# Changing a minibinder against an Azospirillum RelE/ParE toxin

The target is a type II toxin-antitoxin system RelE/ParE family toxin from Azospirillum.

Target sequence: MQITVRKLVFAPSARNEILTIATDIHKENPAAVGMWVLNLQETCKKIAAFPRMGRQRDDILPGTFLFPYKKHLIFYEIRDDSVTILHVVHGARNLPDLFPPEDATAE

Starting binder: QEEEEEEEEEDEEEAEKIMKSMEAWLKLLAIMFGEDNKDLREVGREMREIKKKGKPPKKVKKLKRKFLKLIKKLKKEQQ

This is the structural model for those sequences.
Amino acid sequence: MQITVRKLVFAPSARNEILTIATDIHKENPAAVGMWVLNLQETCKKIAAFPRMGRQRDDILPGTFLFPYKKHLIFYEIRDDSVTILHVVHGARNLPDLFPPEDATAE
Amino acid sequence: QEEEEEEEEEDEEEAEKIMKSMEAWLKLLAIMFGEDNKDLREVGREMREIKKKGKPPKKVKKLKRKFLKLIKKLKKEQQ
């Protein structure tokens, strides 16, 4: 079934990160990985349909957006006909330290 | 005797969890690597055959190992 929204594209870094995360979950609890993968897929499809619902993070890399997903952060960029998922990394509450320095002021 | 029946029930329950996980995996992998990826299509076909046979635990575990090898292959093929 195809939707007439932007095409989802996964960069090699995101593919590796997703495969690693899902493999680790799969080994520990196979039932948990199914839900994680399905919800990730659903989230990425929503990003492709509504790409600006994420938070813009040009301070990290021009054109980069951030969307939280469970314990992870999805970094992506928007193109005319596609959304490229750049990274899926474990989000620490204190430090999302994929690229940016800490600009955290006390919350 | 009862221990064998309990072990069979645990194997079947585990096989069900493995199959559900692999189904979710295949959908995402098809999006990430293309729905026409030959290795992914083969795993999907094997999954459908295993489902028709009632998800025999030994066949499910064998497919899981093949699936994990495929995941490693996909990771290596990315640069």

Every structure and binding outcome here is a computed prediction, and nothing has been measured.

## L28->M

L28, on the binder's first helix, rests against target V37 and Q41. Does predicted binding go up, down or stay flat after L28->M?

Up, and this mutant becomes the parent sequence. Methionine keeps those contacts and adds target F10 and L40, probably because its longer, flexible chain reaches further into this hydrophobic patch.

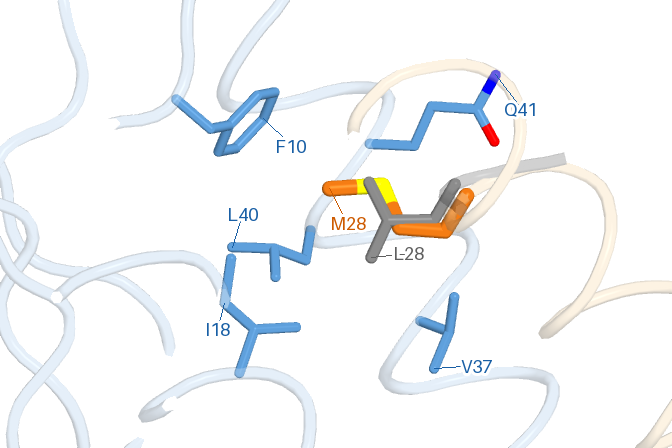
L28->M beside target F10, V37, L40 and Q41, with the old side chain gray, the new one orange and target residues blue. These views use one predicted model apiece and draw its polar contacts as dashes; the text counts only contacts that most of the models share.

## K64->L

K64, on the binder's third helix, lies against target H26. Is K64->L expected to increase affinity?

Yes, and the change is kept. Leucine touches the same histidine, so the contacts alone don't explain the gain, though a nonpolar side chain may suit the ring better.

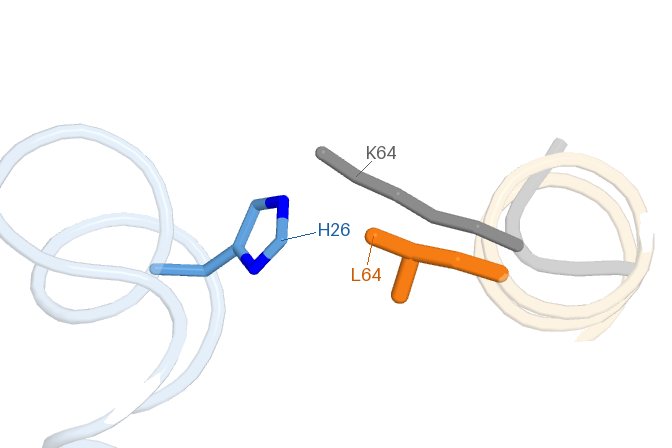
K64->L beside target H26.

## L29->F and I31->R

In the first helix, L29 grazes target L19, while I31 meets target F10 and Q41. True or false: L29->F with I31->R strengthens predicted binding.

False; it gets far weaker, and no reliable complex emerges. Added bulk at 29 or a charge beside target F10 could be responsible.

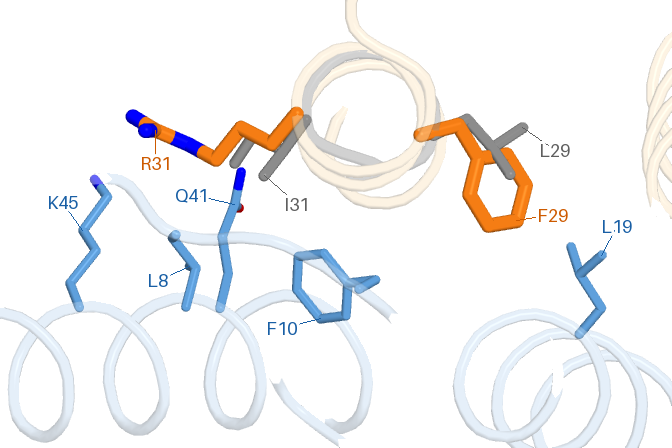
L29->F and I31->R near target F10, L19 and Q41.

## Q78->V

Q78, at the end of the third helix, touches target P12 and R15. Does Q78->V improve modelled binding over the parent sequence?

No, the two are on a par, so glutamine stays. Valine keeps both contacts and adds target N16, apparently to little benefit.

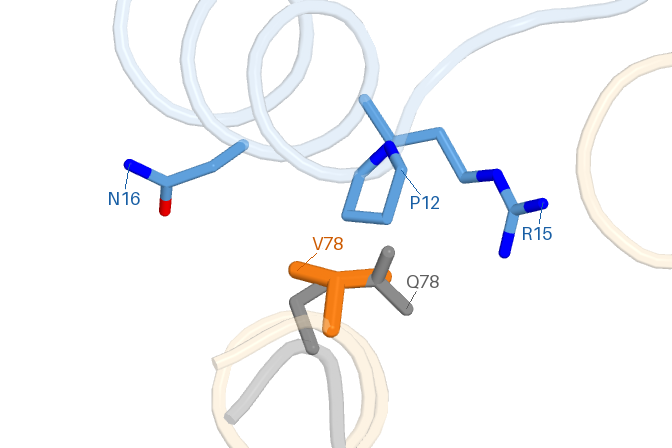
Q78->V beside target P12, R15 and N16.

## A24->Q and K75->R

A24, in the first helix, touches target G34. K75, in the third, lies on target L19 and hydrogen-bonds to T20. What do A24->Q and K75->R do to predicted affinity?

They raise it, and both join the parent sequence. Q24 adds contact with target L38 and a hydrogen bond to the M35 backbone. R75 keeps lysine's partners and gains a backbone hydrogen bond with target N16. Either new bond could help.

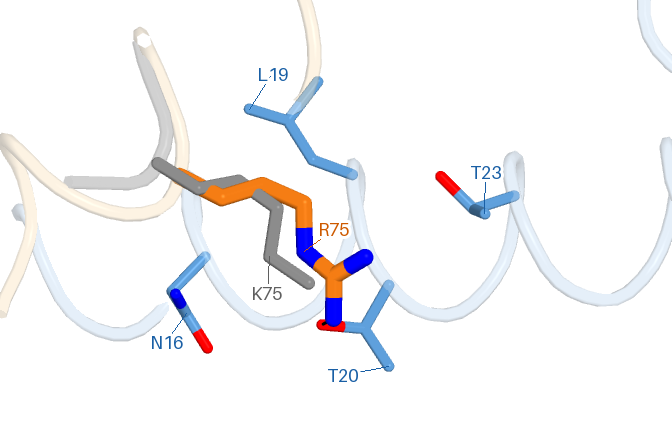
K75->R beside target N16, L19 and T20.

## S21->W

S21, in the first helix, hydrogen-bonds to the backbone of target P30 and G34 and touches A31. What is the computed verdict on S21->W?

Detrimental. Tryptophan lies against target H26, P30 and V33, but serine's hydrogen bonds are gone. A small hydroxyl seems a better match for this exposed backbone.

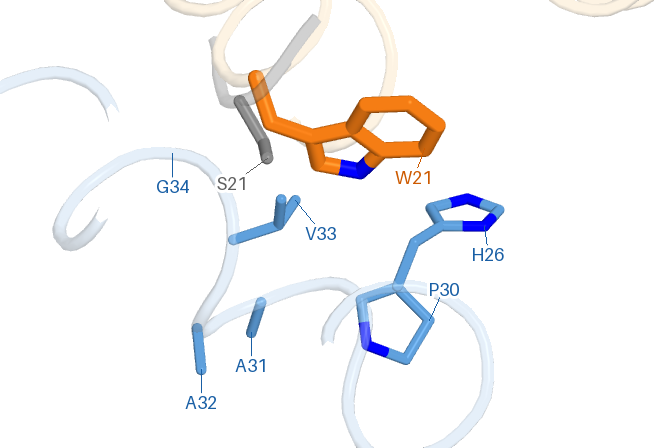
S21->W near target H26, P30, V33 and G34.

## M32->Y and I71->T

M32, in the first helix, nestles among target F10, R15, I18 and L19, with a backbone hydrogen bond to R15. I71, in the third, touches target L19. After M32->Y and I71->T, is predicted binding up, down or flat?

Far down, with no dependable placement of the binder. Both changes bring hydroxyls to largely hydrophobic contacts, and either might be at fault.

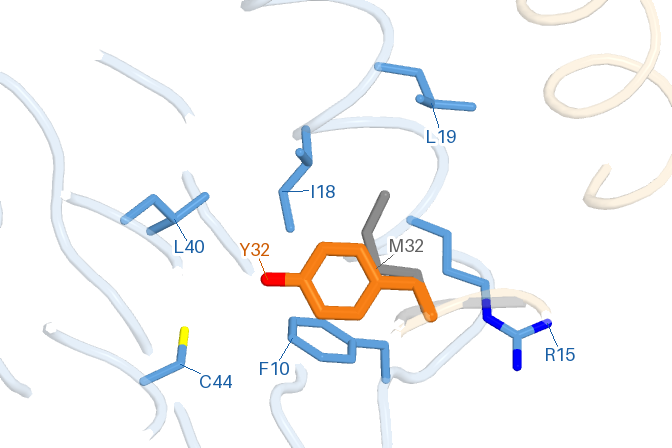
M32->Y, laid onto the parent's pose, near target F10, R15, I18 and L19.

## W25->Y and L64->K

W25, in the first helix, covers target A22, H26, V33 and V37, and binder L64 also meets H26. Should W25->Y with L64->K increase affinity?

No, a decrease is expected. Y25 hydrogen-bonds to target T23 but loses H26 and V37. K64 touches target H26 and P30, with a backbone hydrogen bond to H26. Undoing the earlier K64->L gain plausibly contributes, leaving tyrosine's share uncertain.

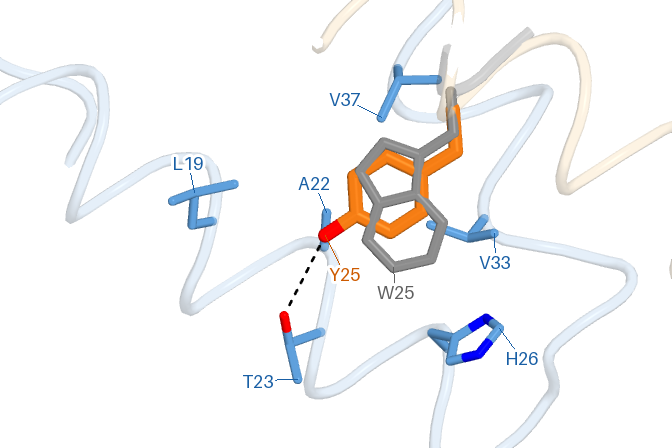
W25->Y near target A22, T23, H26, V33 and V37.

## L68->F and Q78->K

In the third helix, L68 touches target H26, while Q78 meets target P12, R15 and N16 and now hydrogen-bonds to R15. True or false: L68->F with Q78->K strengthens modelled binding.

False; it is much weaker. F68 still touches H26, but K78 has no lasting target contact, and binder I71 leaves target L19. Lysine may be repelled by R15, or the rigid ring may shift the helix.

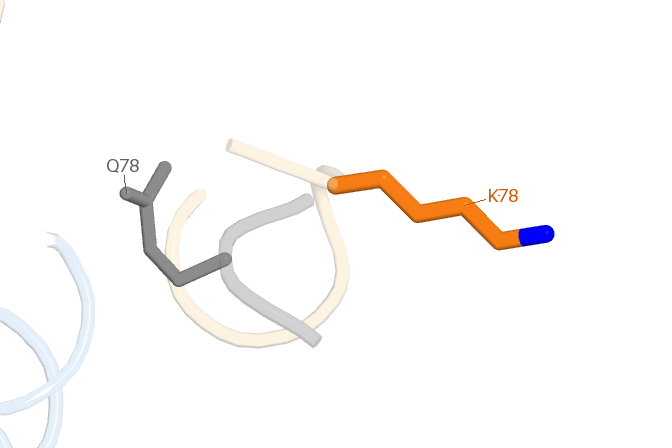
Q78->K, with the old binder laid onto the new pose and no target residue near enough to draw.

## I31->F

Binder I31 currently touches only target Q41. Does I31->F improve predicted binding?

No, it is on a par, and isoleucine stays. The ring adds target L8, F10 and K45, but binder M32 loses target L19 and binder Q78 loses its bond to R15, perhaps offsetting the gain.

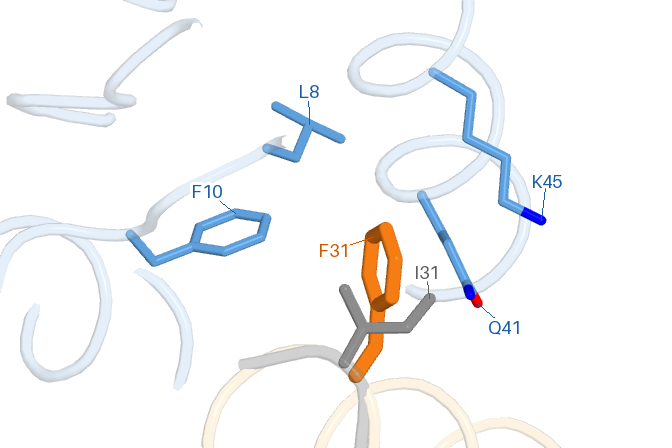
I31->F beside target L8, F10, Q41 and K45.

## F33->L and L68->Q

F33, in the first helix, sits on target R15 and L19, and binder L68 on target H26. What do F33->L and L68->Q do to computed affinity?

They lower it sharply. L33 keeps only R15, while Q68 stays on H26 and hydrogen-bonds to it. Uncovering L19 or making position 68 polar could explain the drop.

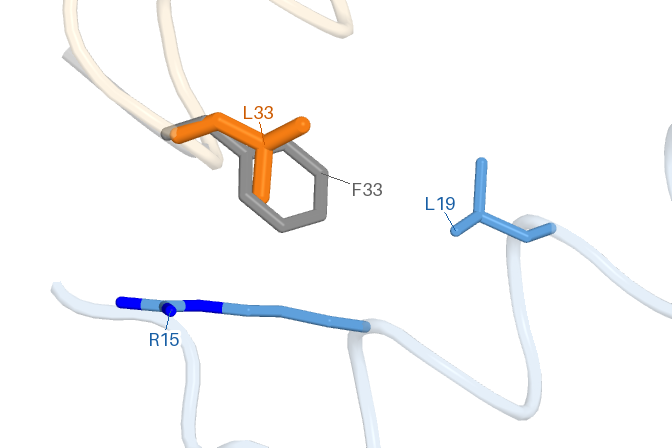
F33->L beside target R15 and L19.

## M28->K and I71->R

Binder M28 contacts target F10, V37, L40 and Q41, and binder I71 contacts target L19. What is the predicted verdict on M28->K with I71->R?

Strongly detrimental, with no convincing bound arrangement. Both changes put charges against hydrophobic surface, where shedding water is probably costly.

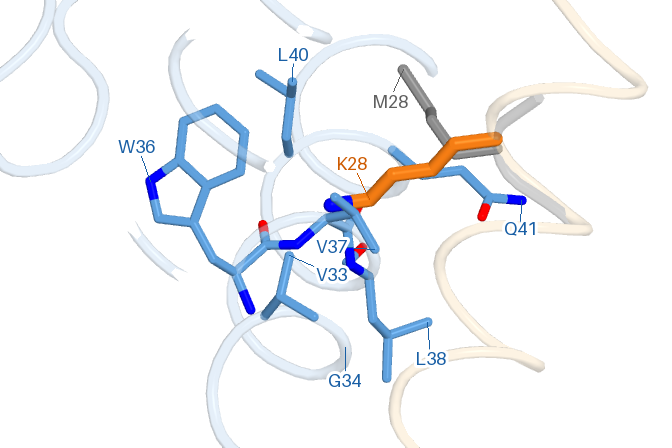
M28->K, laid onto the parent's pose, near target V37, L40 and Q41.

## W25->F

Binder W25 spans target A22, H26, V33 and V37. Is modelled binding up, down or flat after W25->F?

Down. Phenylalanine gains target L19 but gives up H26, and binder M32 slips off L19. The smaller ring may leave the histidine less well covered.

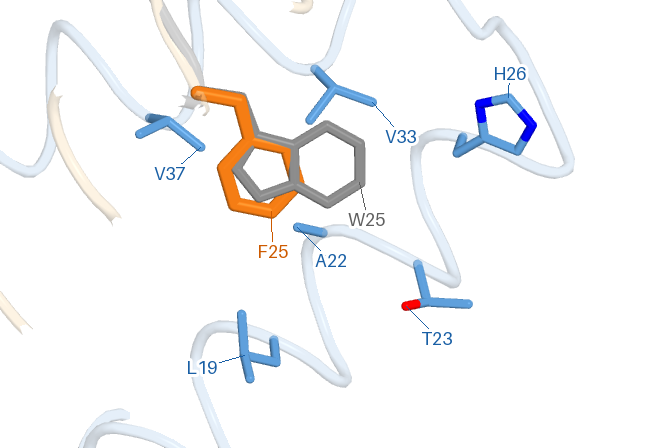
W25->F near target L19, A22, H26, V33 and V37.

## M28->N

Binder M28 fills the patch around target F10, V37, L40 and Q41. Is M28->N expected to increase affinity?

No, a large decrease is expected. Asparagine reaches only V37. Together with the leucine result, this suggests the site rewards both length and hydrophobicity.

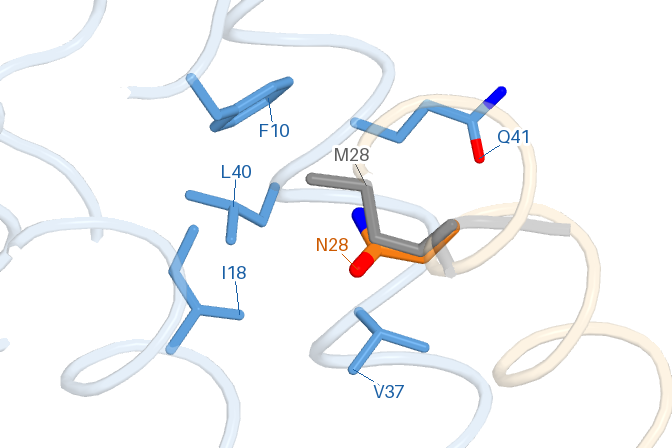
M28->N near target F10, V37, L40 and Q41.

## W25->F and L68->M

Binder W25 and L68 both touch target H26, with W25 also on A22, V33 and V37. True or false: W25->F with L68->M strengthens predicted binding.

True, and both enter the parent sequence. F25 again trades H26 for L19, while M68 spans target T23 and H26. Since W25->F alone fares worse, L68->M makes the difference here, perhaps by filling space the smaller ring leaves. Methionine at 68 is untested alongside tryptophan.

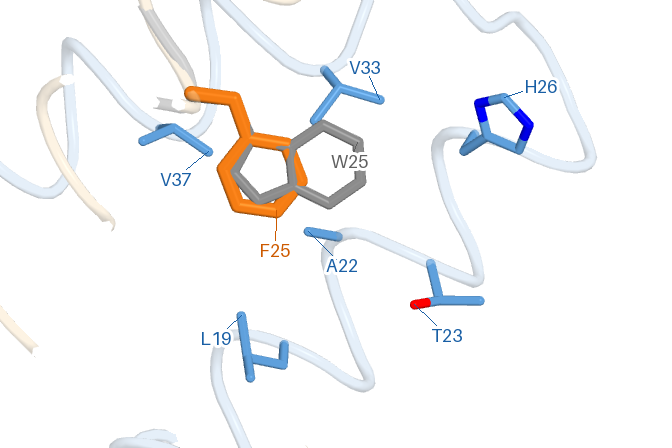
W25->F near target L19, A22, T23, H26, V33 and V37.

## Q78->S

Binder Q78 now touches target R15 and N16. Does Q78->S improve computed binding over the parent sequence?

No, binding is about level, and glutamine remains. Serine keeps both contacts. As with valine, a smaller neutral residue seems to serve equally well.

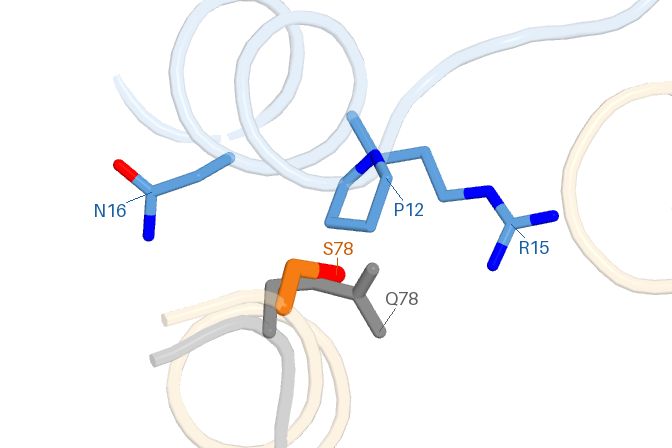
Q78->S near target P12, R15 and N16.

## I31->F and K53->Q

Binder I31 touches target F10 and Q41, while K53, in the second helix, has no persistent target contact. What do I31->F and K53->Q do to predicted affinity?

They leave it essentially unchanged, and neither is kept. Q53 stays off the interface, and F31 again adds target L8 and K45. More contact does not necessarily mean a better design.

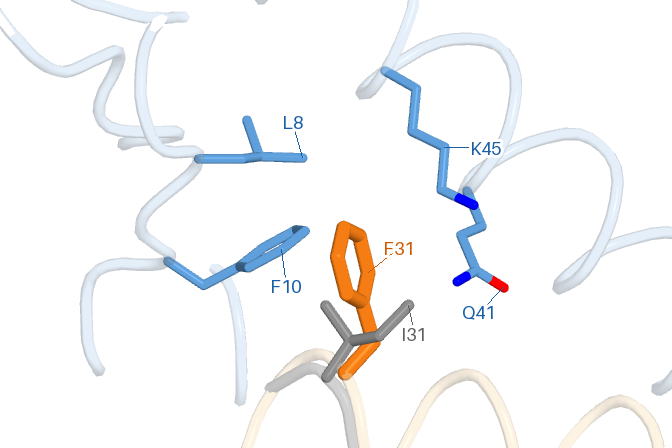
I31->F beside target L8, F10, Q41 and K45.

## M32->Y

Binder M32 sits against target F10, R15 and I18, with its backbone hydrogen bond to R15. What is the modelled verdict on M32->Y?

Strongly detrimental. Tyrosine loses F10 and the hydrogen bond, and binder Q24, F25 and M28 also lose contacts. The stiff ring probably fits poorly and displaces the helix, which could also explain the earlier result with I71->T.

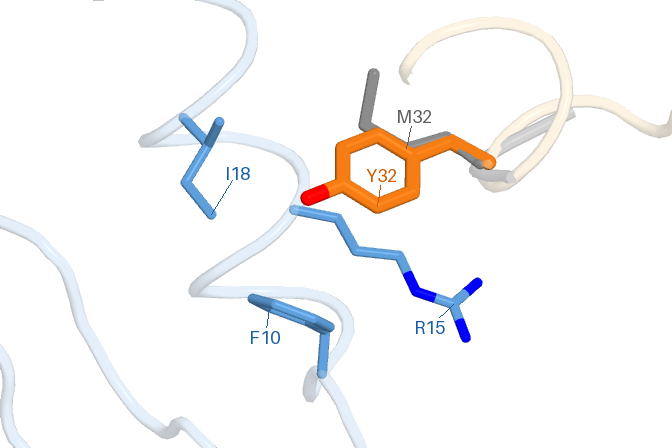
M32->Y, with the old binder laid onto the new pose, beside target F10, R15 and I18.

## What this target wants

The best design carries A24->Q, W25->F, L28->M, K64->L, L68->M and K75->R. It is predicted to bind far better than the starting binder, with a confidently modelled interface.

Final binder: QEEEEEEEEEDEEEAEKIMKSMEQFLKMLAIMFGEDNKDLREVGREMREIKKKGKPPKKVKKLLRKFMKLIKKLRKEQQ

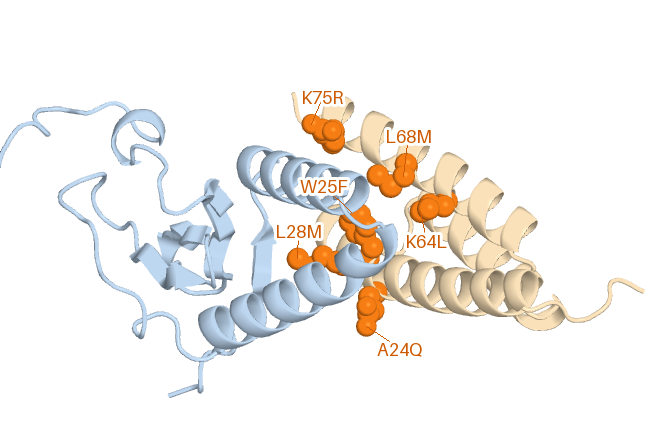
The final complex, with the target pale blue, the binder pale orange and changed side chains as orange spheres.

The predictions favor a hydrophobic core on the binder's first helix: flexible methionines at 28 and 32 against target F10, V37 and I18, and an aromatic ring at 25 over target A22 and V33. Around target H26, they favor binder L64 and, alongside F25, M68. Binder F33 and I71 cover target L19 and look worth keeping, though they are only changed in pairs.

At the edges, the models favor hydrogen bonding: a small serine at 21 facing the target backbone, and Q24 with R75, supported only together, reaching target M35 and T20. Binder position 31 accepts isoleucine or phenylalanine, and 78 accepts glutamine, valine or serine.

The predictions argue against tryptophan at 21, a short polar residue at 28 and tyrosine at 32. With less certainty, they also discourage charges at 28, 31 and 71, where the binder meets hydrophobic target surface.